A single tryptophan sits among the mostly nonpolar side chains of this site on the saposin B-type domain of mouse prosaposin.

Target sequence: KSLPCDICKTVVTEAGNLLKDNATQEEILHYLEKTCEWIHDSSLSASCKEVVDSYLPVILDMIKGEMSNPGEVCSALNLCQSLQ

Starting design, a 75-residue minibinder: MSKKELEKAKLRQKLIIAQLAVIILHIAGQKTKSPKKRRDIIKIMEEIAKELEKDDDPETKKYVEFIKDLIEMLN

Co-folded model of the target and the binder:
């Protein structure tokens, strides 16, 4: 079994569920930035926040477009093996 | 909802959000052409894993392994 693929699909599914419950992108970003605050080094913490802020819209667009198919999202992210 | 069920739900949400952050960081690490930015991203992912390792829950352990697997893919 591929652990990265299984975890990715779980995360994509749960993120999609958040969007169906009307959580906004800003609310999700807030939680992601709180995770970045776990980082002790203030420069790395700021870099973490900048990365999540820059890439969250791209990831959410992928999830919204393929919300019923986490395997396709995770294959596009190279975390699941693609079936051609 | 009991106190135990609430604490378990909070842990699961924390784990899911952390993994979403790590997936995002992984994508950025794959896309960057800057060796310094890739190293910084790896350090960030390592720090997130270290924070999760403080929790002795068996489910947390598999999420820590996920982060370590993604770090390996960037090296």
């Amino acid at each position: 079994k591929s652990l990265p693929c299984d975890i990715c699909k779980t995360v994509v599914t749960e993120a999609g569920n958040l969007l169906k419950d009307n959580a906004t992108q800003e609310e999700i970003l807030h939680y992601l930035e709180k995770t970045c605050e776990w980082i002790h080094d203030s420069s790395l913490s700021a870099s973490c926040k900048e990365v999540v802020d820059s890439y969250l819209p791209v990831i959410l667009d992928m999830i919204k477009g393929e919300m019923s198919n986490p395997g396709e999202v995770c294959s596009a992210l190279n975390l699941c093996q693609s079936l051609q | 909802m009991s106190k135990k069920e609430l604490e378990k739900a909070k842990l699961r949400q924390k784990l899911i959000i952390a993994q979403l952050a790590v997936i995002i960081l992984h994508i950025a690490g794959q896309k960057t052409k800057s060796p310094k930015k890739r190293r910084d991203i790896i350090k960030i992912m390592e720090e997130i894993a270290k924070e999760l390792e403080k929790d002795d829950d068996p489910e947390t352990k598999k999420y820590v392994e996920f982060i370590k697997d993604l770090i390996e893919m960037l090296n």

Every structure here is computed, and every effect on binding is judged from how a structure prediction model scores the interface, not measured.

Binder helix 1 crosses the site, touching target V11, L32 and Y55. Helix 2 covers target I39 and L44 and shares the tryptophan, W38, with helix 1. Helix 3 meets target P4, I7 and L79. Mutations are always in the binder, and each mutant is built on and compared with the template, the best design so far.

K62L leaves predicted affinity about level. The helix 3 lysine lies against target I7, whereas the leucine meets target L3. Helix 1 gains some contacts and loses others, so the changes may simply offset one another.

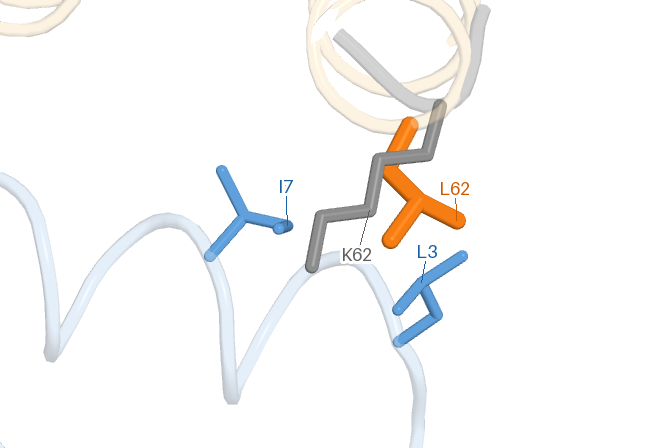
K62L near target L3 and I7, with the old side chain gray, the new one orange and target residues blue. Only one of the repeated predictions is pictured each time, with dashes for its possible hydrogen bonds; the text counts only contacts that most of the models share.

Q13K/H26Y/A28V is on par with the template by the score. These helix 1 positions engage target Y31, L79 and V51 more fully, in that order, but the salt bridge between binder R12 and target E14 disappears. The mutant is not kept.

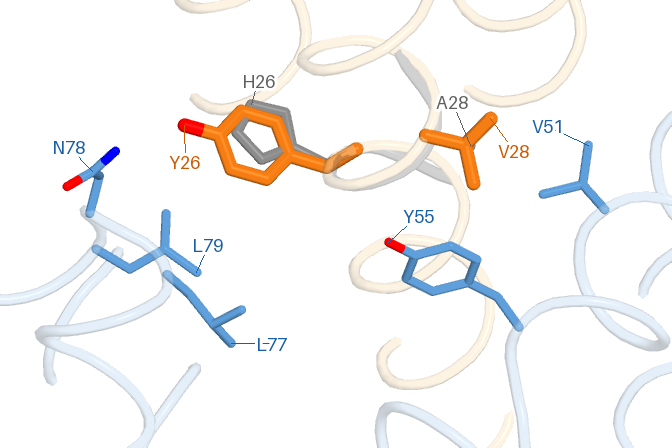
A28V and H26Y with target V51, Y55, L77, N78 and L79.

With F66L, predicted affinity holds steady. Replacing the helix 3 ring with a smaller side chain keeps target I7 and gives up target P4. Binder H26 picks up that proline, which may compensate.

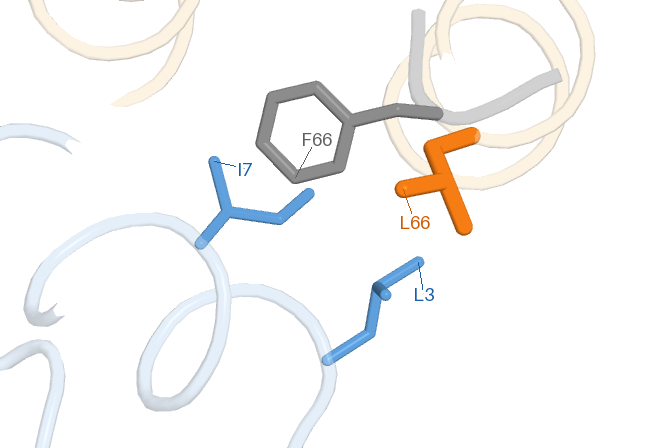
F66L beside target L3 and I7, with the old binder laid onto the new pose.

I23L makes no real difference by the score. This helix 1 position stays on target V11 and trades target C8 for I59. The two side chains are equal in size and similarly nonpolar, and either seems to fit.

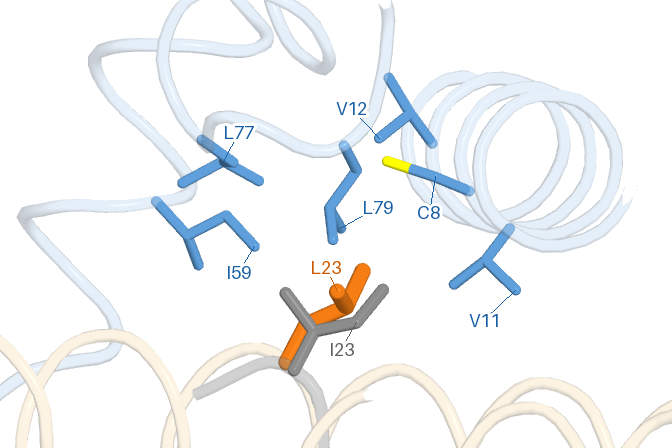
I23L among target C8, V11, I59 and L77.

For I24Y, predicted affinity falls sharply. The helix 1 isoleucine nestles among target V51, V52, Y55 and L56, while the mutant cannot be placed reliably on the target. A long, rigid ring tipped with a hydroxyl is probably too much for this nonpolar pocket.

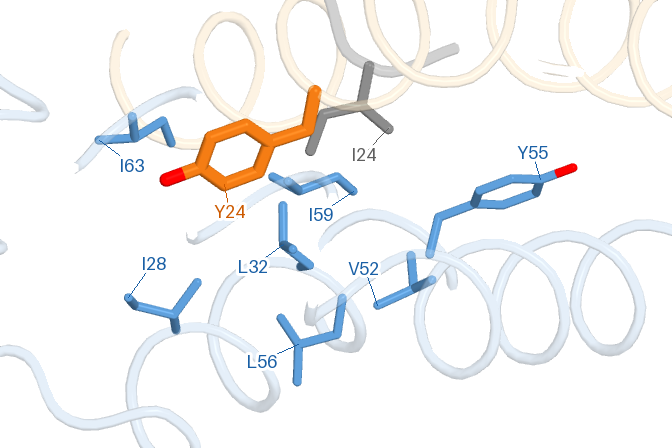
I24Y with target V52, Y55, L56 and I59.

K14W/Q30L/D40I is far inferior by the score. In the template, binder K14 rests on target W38, binder Q30 grazes target L77 and N78, and binder D40, on helix 2, touches target L44. The mutant yields no trustworthy arrangement, so contacts cannot show which of these polar-to-hydrophobic swaps is responsible.

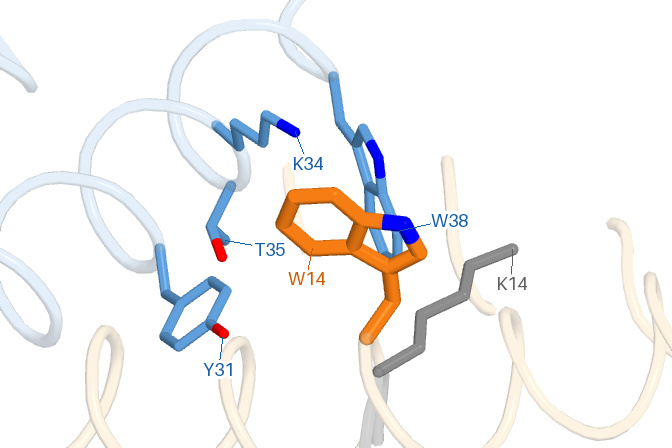
K14W next to target Y31, K34, T35 and W38.

R12F/Q13K/I27H is superior by the score and replaces the starting design as the template. All three mutations lie on helix 1. Binder F12 lies against target E14 where the arginine had formed a salt bridge, and binder K13 settles on target Y31, which the glutamine only brushes. Binder H27 keeps the isoleucine's partners, target Y55, I59 and L77, while binder I24 gains target L32 and I59 and loses V51. The helix may sit more snugly, but no single mutation can be credited.

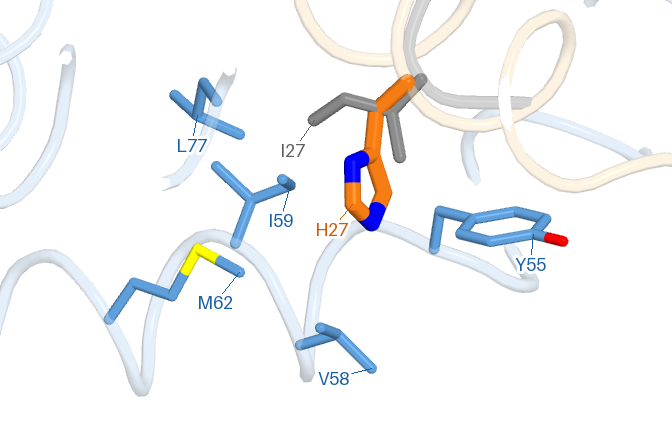
I27H among target Y55, V58, I59, M62 and L77.

Predicted affinity falls steeply with K13F/H26I/L70Y. On helix 1, F13 adds target L18 to Y31, and I26 meets target L79. On helix 3, Y70 loses the leucine's hold on target P4 and L79, and binder K62, D69 and M73 also lose contacts. The bulkier tyrosine may dislodge helix 3, though it is not tested alone.

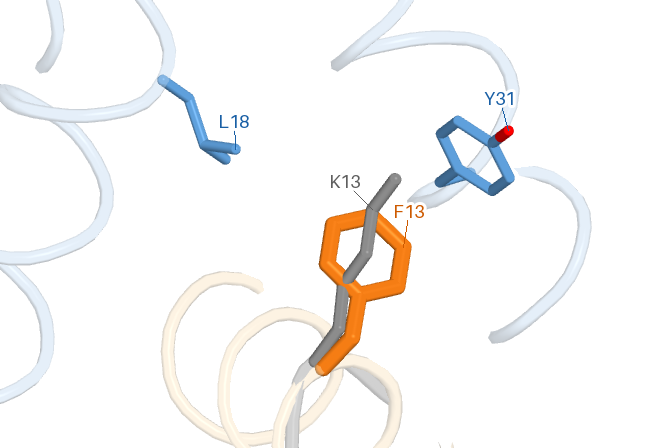
K13F beside target L18 and Y31.

I17F is slightly superior by the score and is carried forward. The helix 1 isoleucine touches target Y31 and L32. The phenylalanine keeps the former, leaves the latter and extends to target L18 and I28, while binder A21 gains target T35. The larger ring plausibly fills this nonpolar corner a little better.

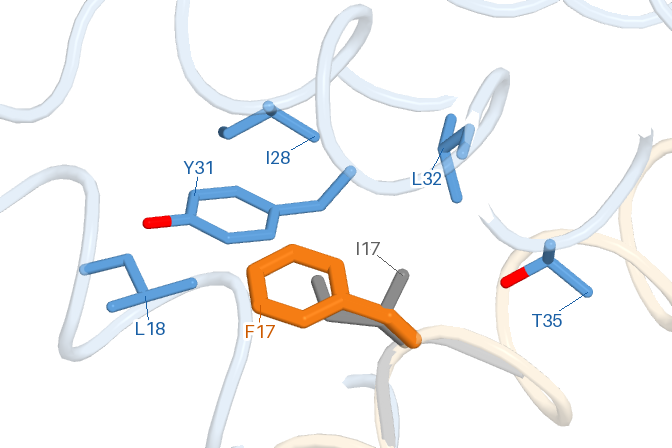
I17F with target L18, I28, Y31 and L32.

With Q19G, predicted affinity rises, and this mutant becomes the template. The helix 1 glutamine leans on target V11, which glycine hardly reaches. Binder H26 gains target L79, and binder K62 leaves target I7. Glycine usually costs helix stability, so removing a polar group from a nonpolar surface may outweigh that cost, but the contacts offer no clear explanation.

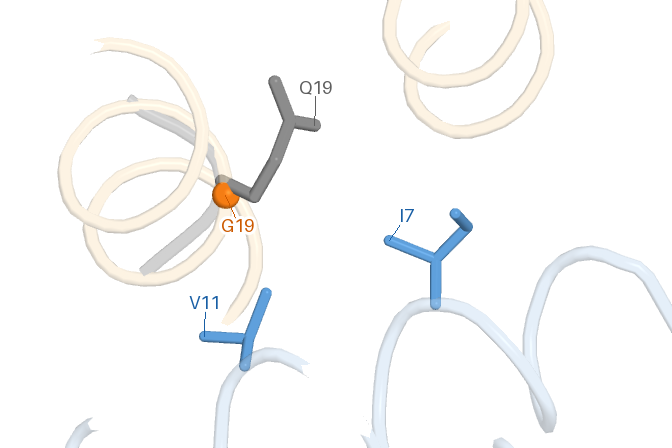
Q19G facing target I7 and V11.

K13Q/L15N/Y63F scores about even with the template, which stays. Binder Q13 lacks the hydrogen bond that the lysine now makes to target Y31, and position 15 has no stable partner either way. On helix 3, F63 keeps target I7 but loses V11. Neither that hydrogen bond nor the binder tyrosine's hydroxyl appears essential.

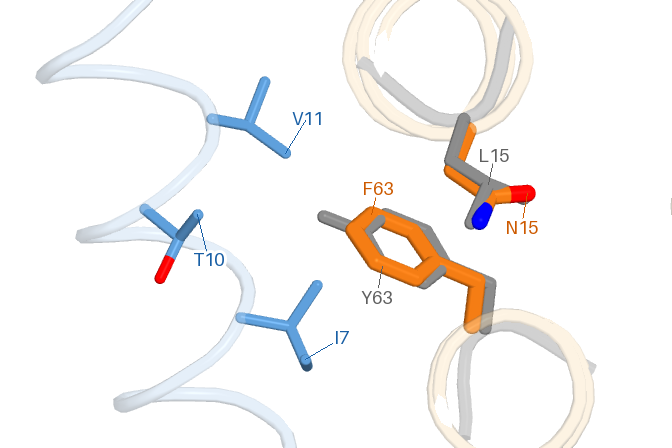
Y63F and L15N with target I7, T10 and V11.

Predicted affinity is essentially unchanged by K43V. Lysine and valine both touch target L44 from helix 2, suggesting that this contact uses the side chain's carbons and has little need of its charge.

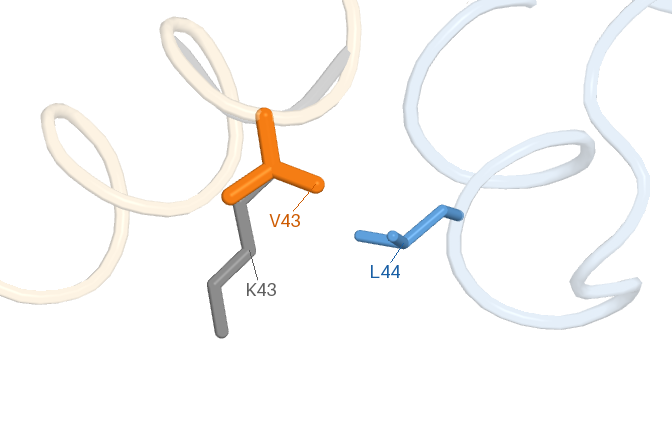
K43V next to target L44.

A28W is comparable to the template by the score. The helix 1 tryptophan keeps target Y55 and adds V51, but binder H27 loses target Y55 and binder H26 loses target L79. There seems to be room for bulk here without any net reward.

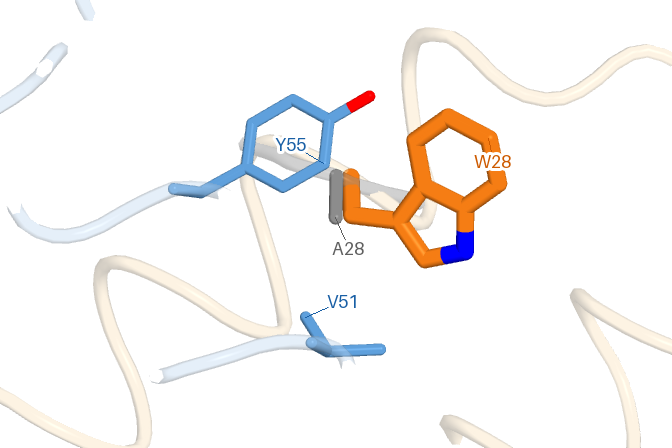
A28W beside target V51 and Y55.

For K13V, predicted affinity stays flat. The short valine gives up both the hydrogen bond and the packing with target Y31, while binder F17 gains target L32. This single mutation suggests that the lysine is dispensable in the current template.

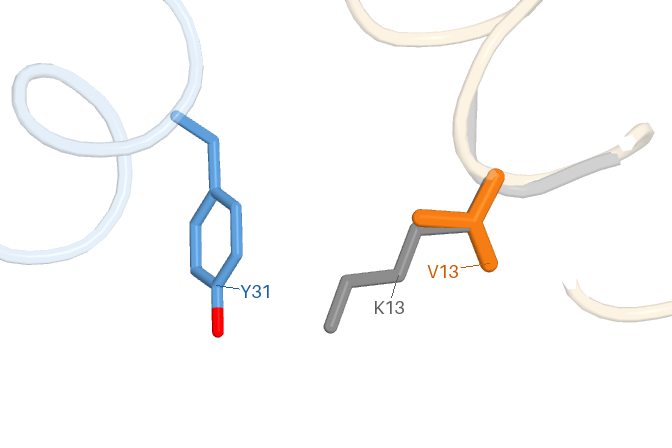
K13V with target Y31.

A18F/I23L/Y63V is inferior by the score. On helix 1, F18 adds target T35 to W38, and L23 retains target C8 and V11. On helix 3, V63 loses target V11 and only skims I7. Binder K13 and A21 also lose their partners. Since I23L alone is neutral on the starting design, crowding near target W38 or thinner cover from position 63 is the likelier cause.

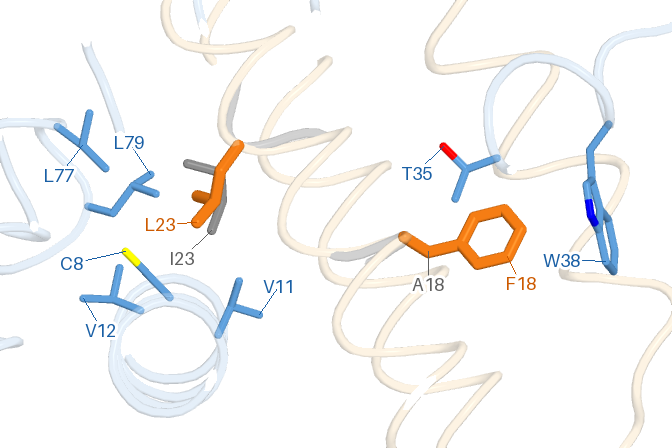
I23L and A18F with target C8, V11, T35 and W38.

K13L/F17Y/Y63F brings no appreciable shift in predicted affinity. Binder L13 lets go of target Y31, but binder Y17 preserves the contacts with target L18, I28 and Y31, and binder F63 those with target I7 and V11. Either aromatic ring appears acceptable at positions 17 and 63.

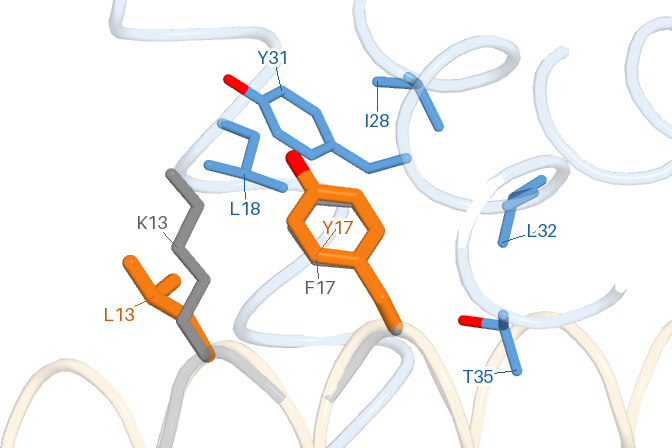
F17Y and K13L near target L18, I28 and Y31.

I24M roughly ties with the template by the score and is not kept. Methionine retains target V52, Y55, L56 and I59 and adds L32, while binder K13 and A21 lose their contacts. Its flexible, nonpolar chain probably adapts to the pocket in a way that tyrosine cannot.

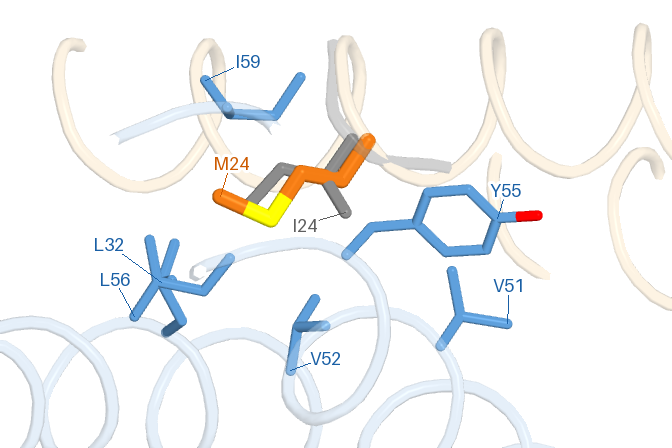
I24M among target L32, V52, Y55, L56 and I59.

The best design overall carries R12F/Q13K/I17F/Q19G/I27H, all on helix 1. It is far superior to the starting design by the score, and its interface is predicted with confidence.

Final sequence: MSKKELEKAKLFKKLIFAGLAVIILHHAGQKTKSPKKRRDIIKIMEEIAKELEKDDDPETKKYVEFIKDLIEMLN

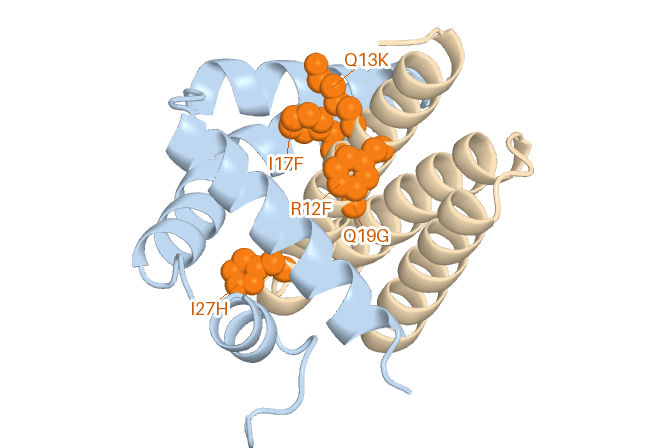
The whole final complex, with the target pale blue, the binder pale orange and side chains that differ from the start as orange spheres.

The predictions favor a largely nonpolar helix 1 as the core of the interface. Binder I16, L20 and I23 cover target V11, with leucine also accepted at 23. Position 24 suits isoleucine or methionine against target V52, Y55, L56 and I59, and position 17 does slightly better with an aromatic ring reaching target L18, I28 and Y31. Glycine is preferred to glutamine at 19. Binder F12 and H27 are supported only as part of a group with K13, which itself proves replaceable.

On the flanks, the favored design keeps binder K14, A18, I48, E51 and L52 around target W38, and binder I44 against target I39 and L44, although most of these are never varied. Helix 3 fares well with an aromatic ring at 63 over target I7 and leucine at 70 against target P4 and L79. Binder positions 28, 43, 62 and 66 tolerate the substitutions tried without benefiting.

The predictions argue most directly against tyrosine at 24. They also disfavor the combinations that put large rings at 14 or 18 beside target W38, tyrosine at 70 or valine at 63, though the individual blame there remains uncertain.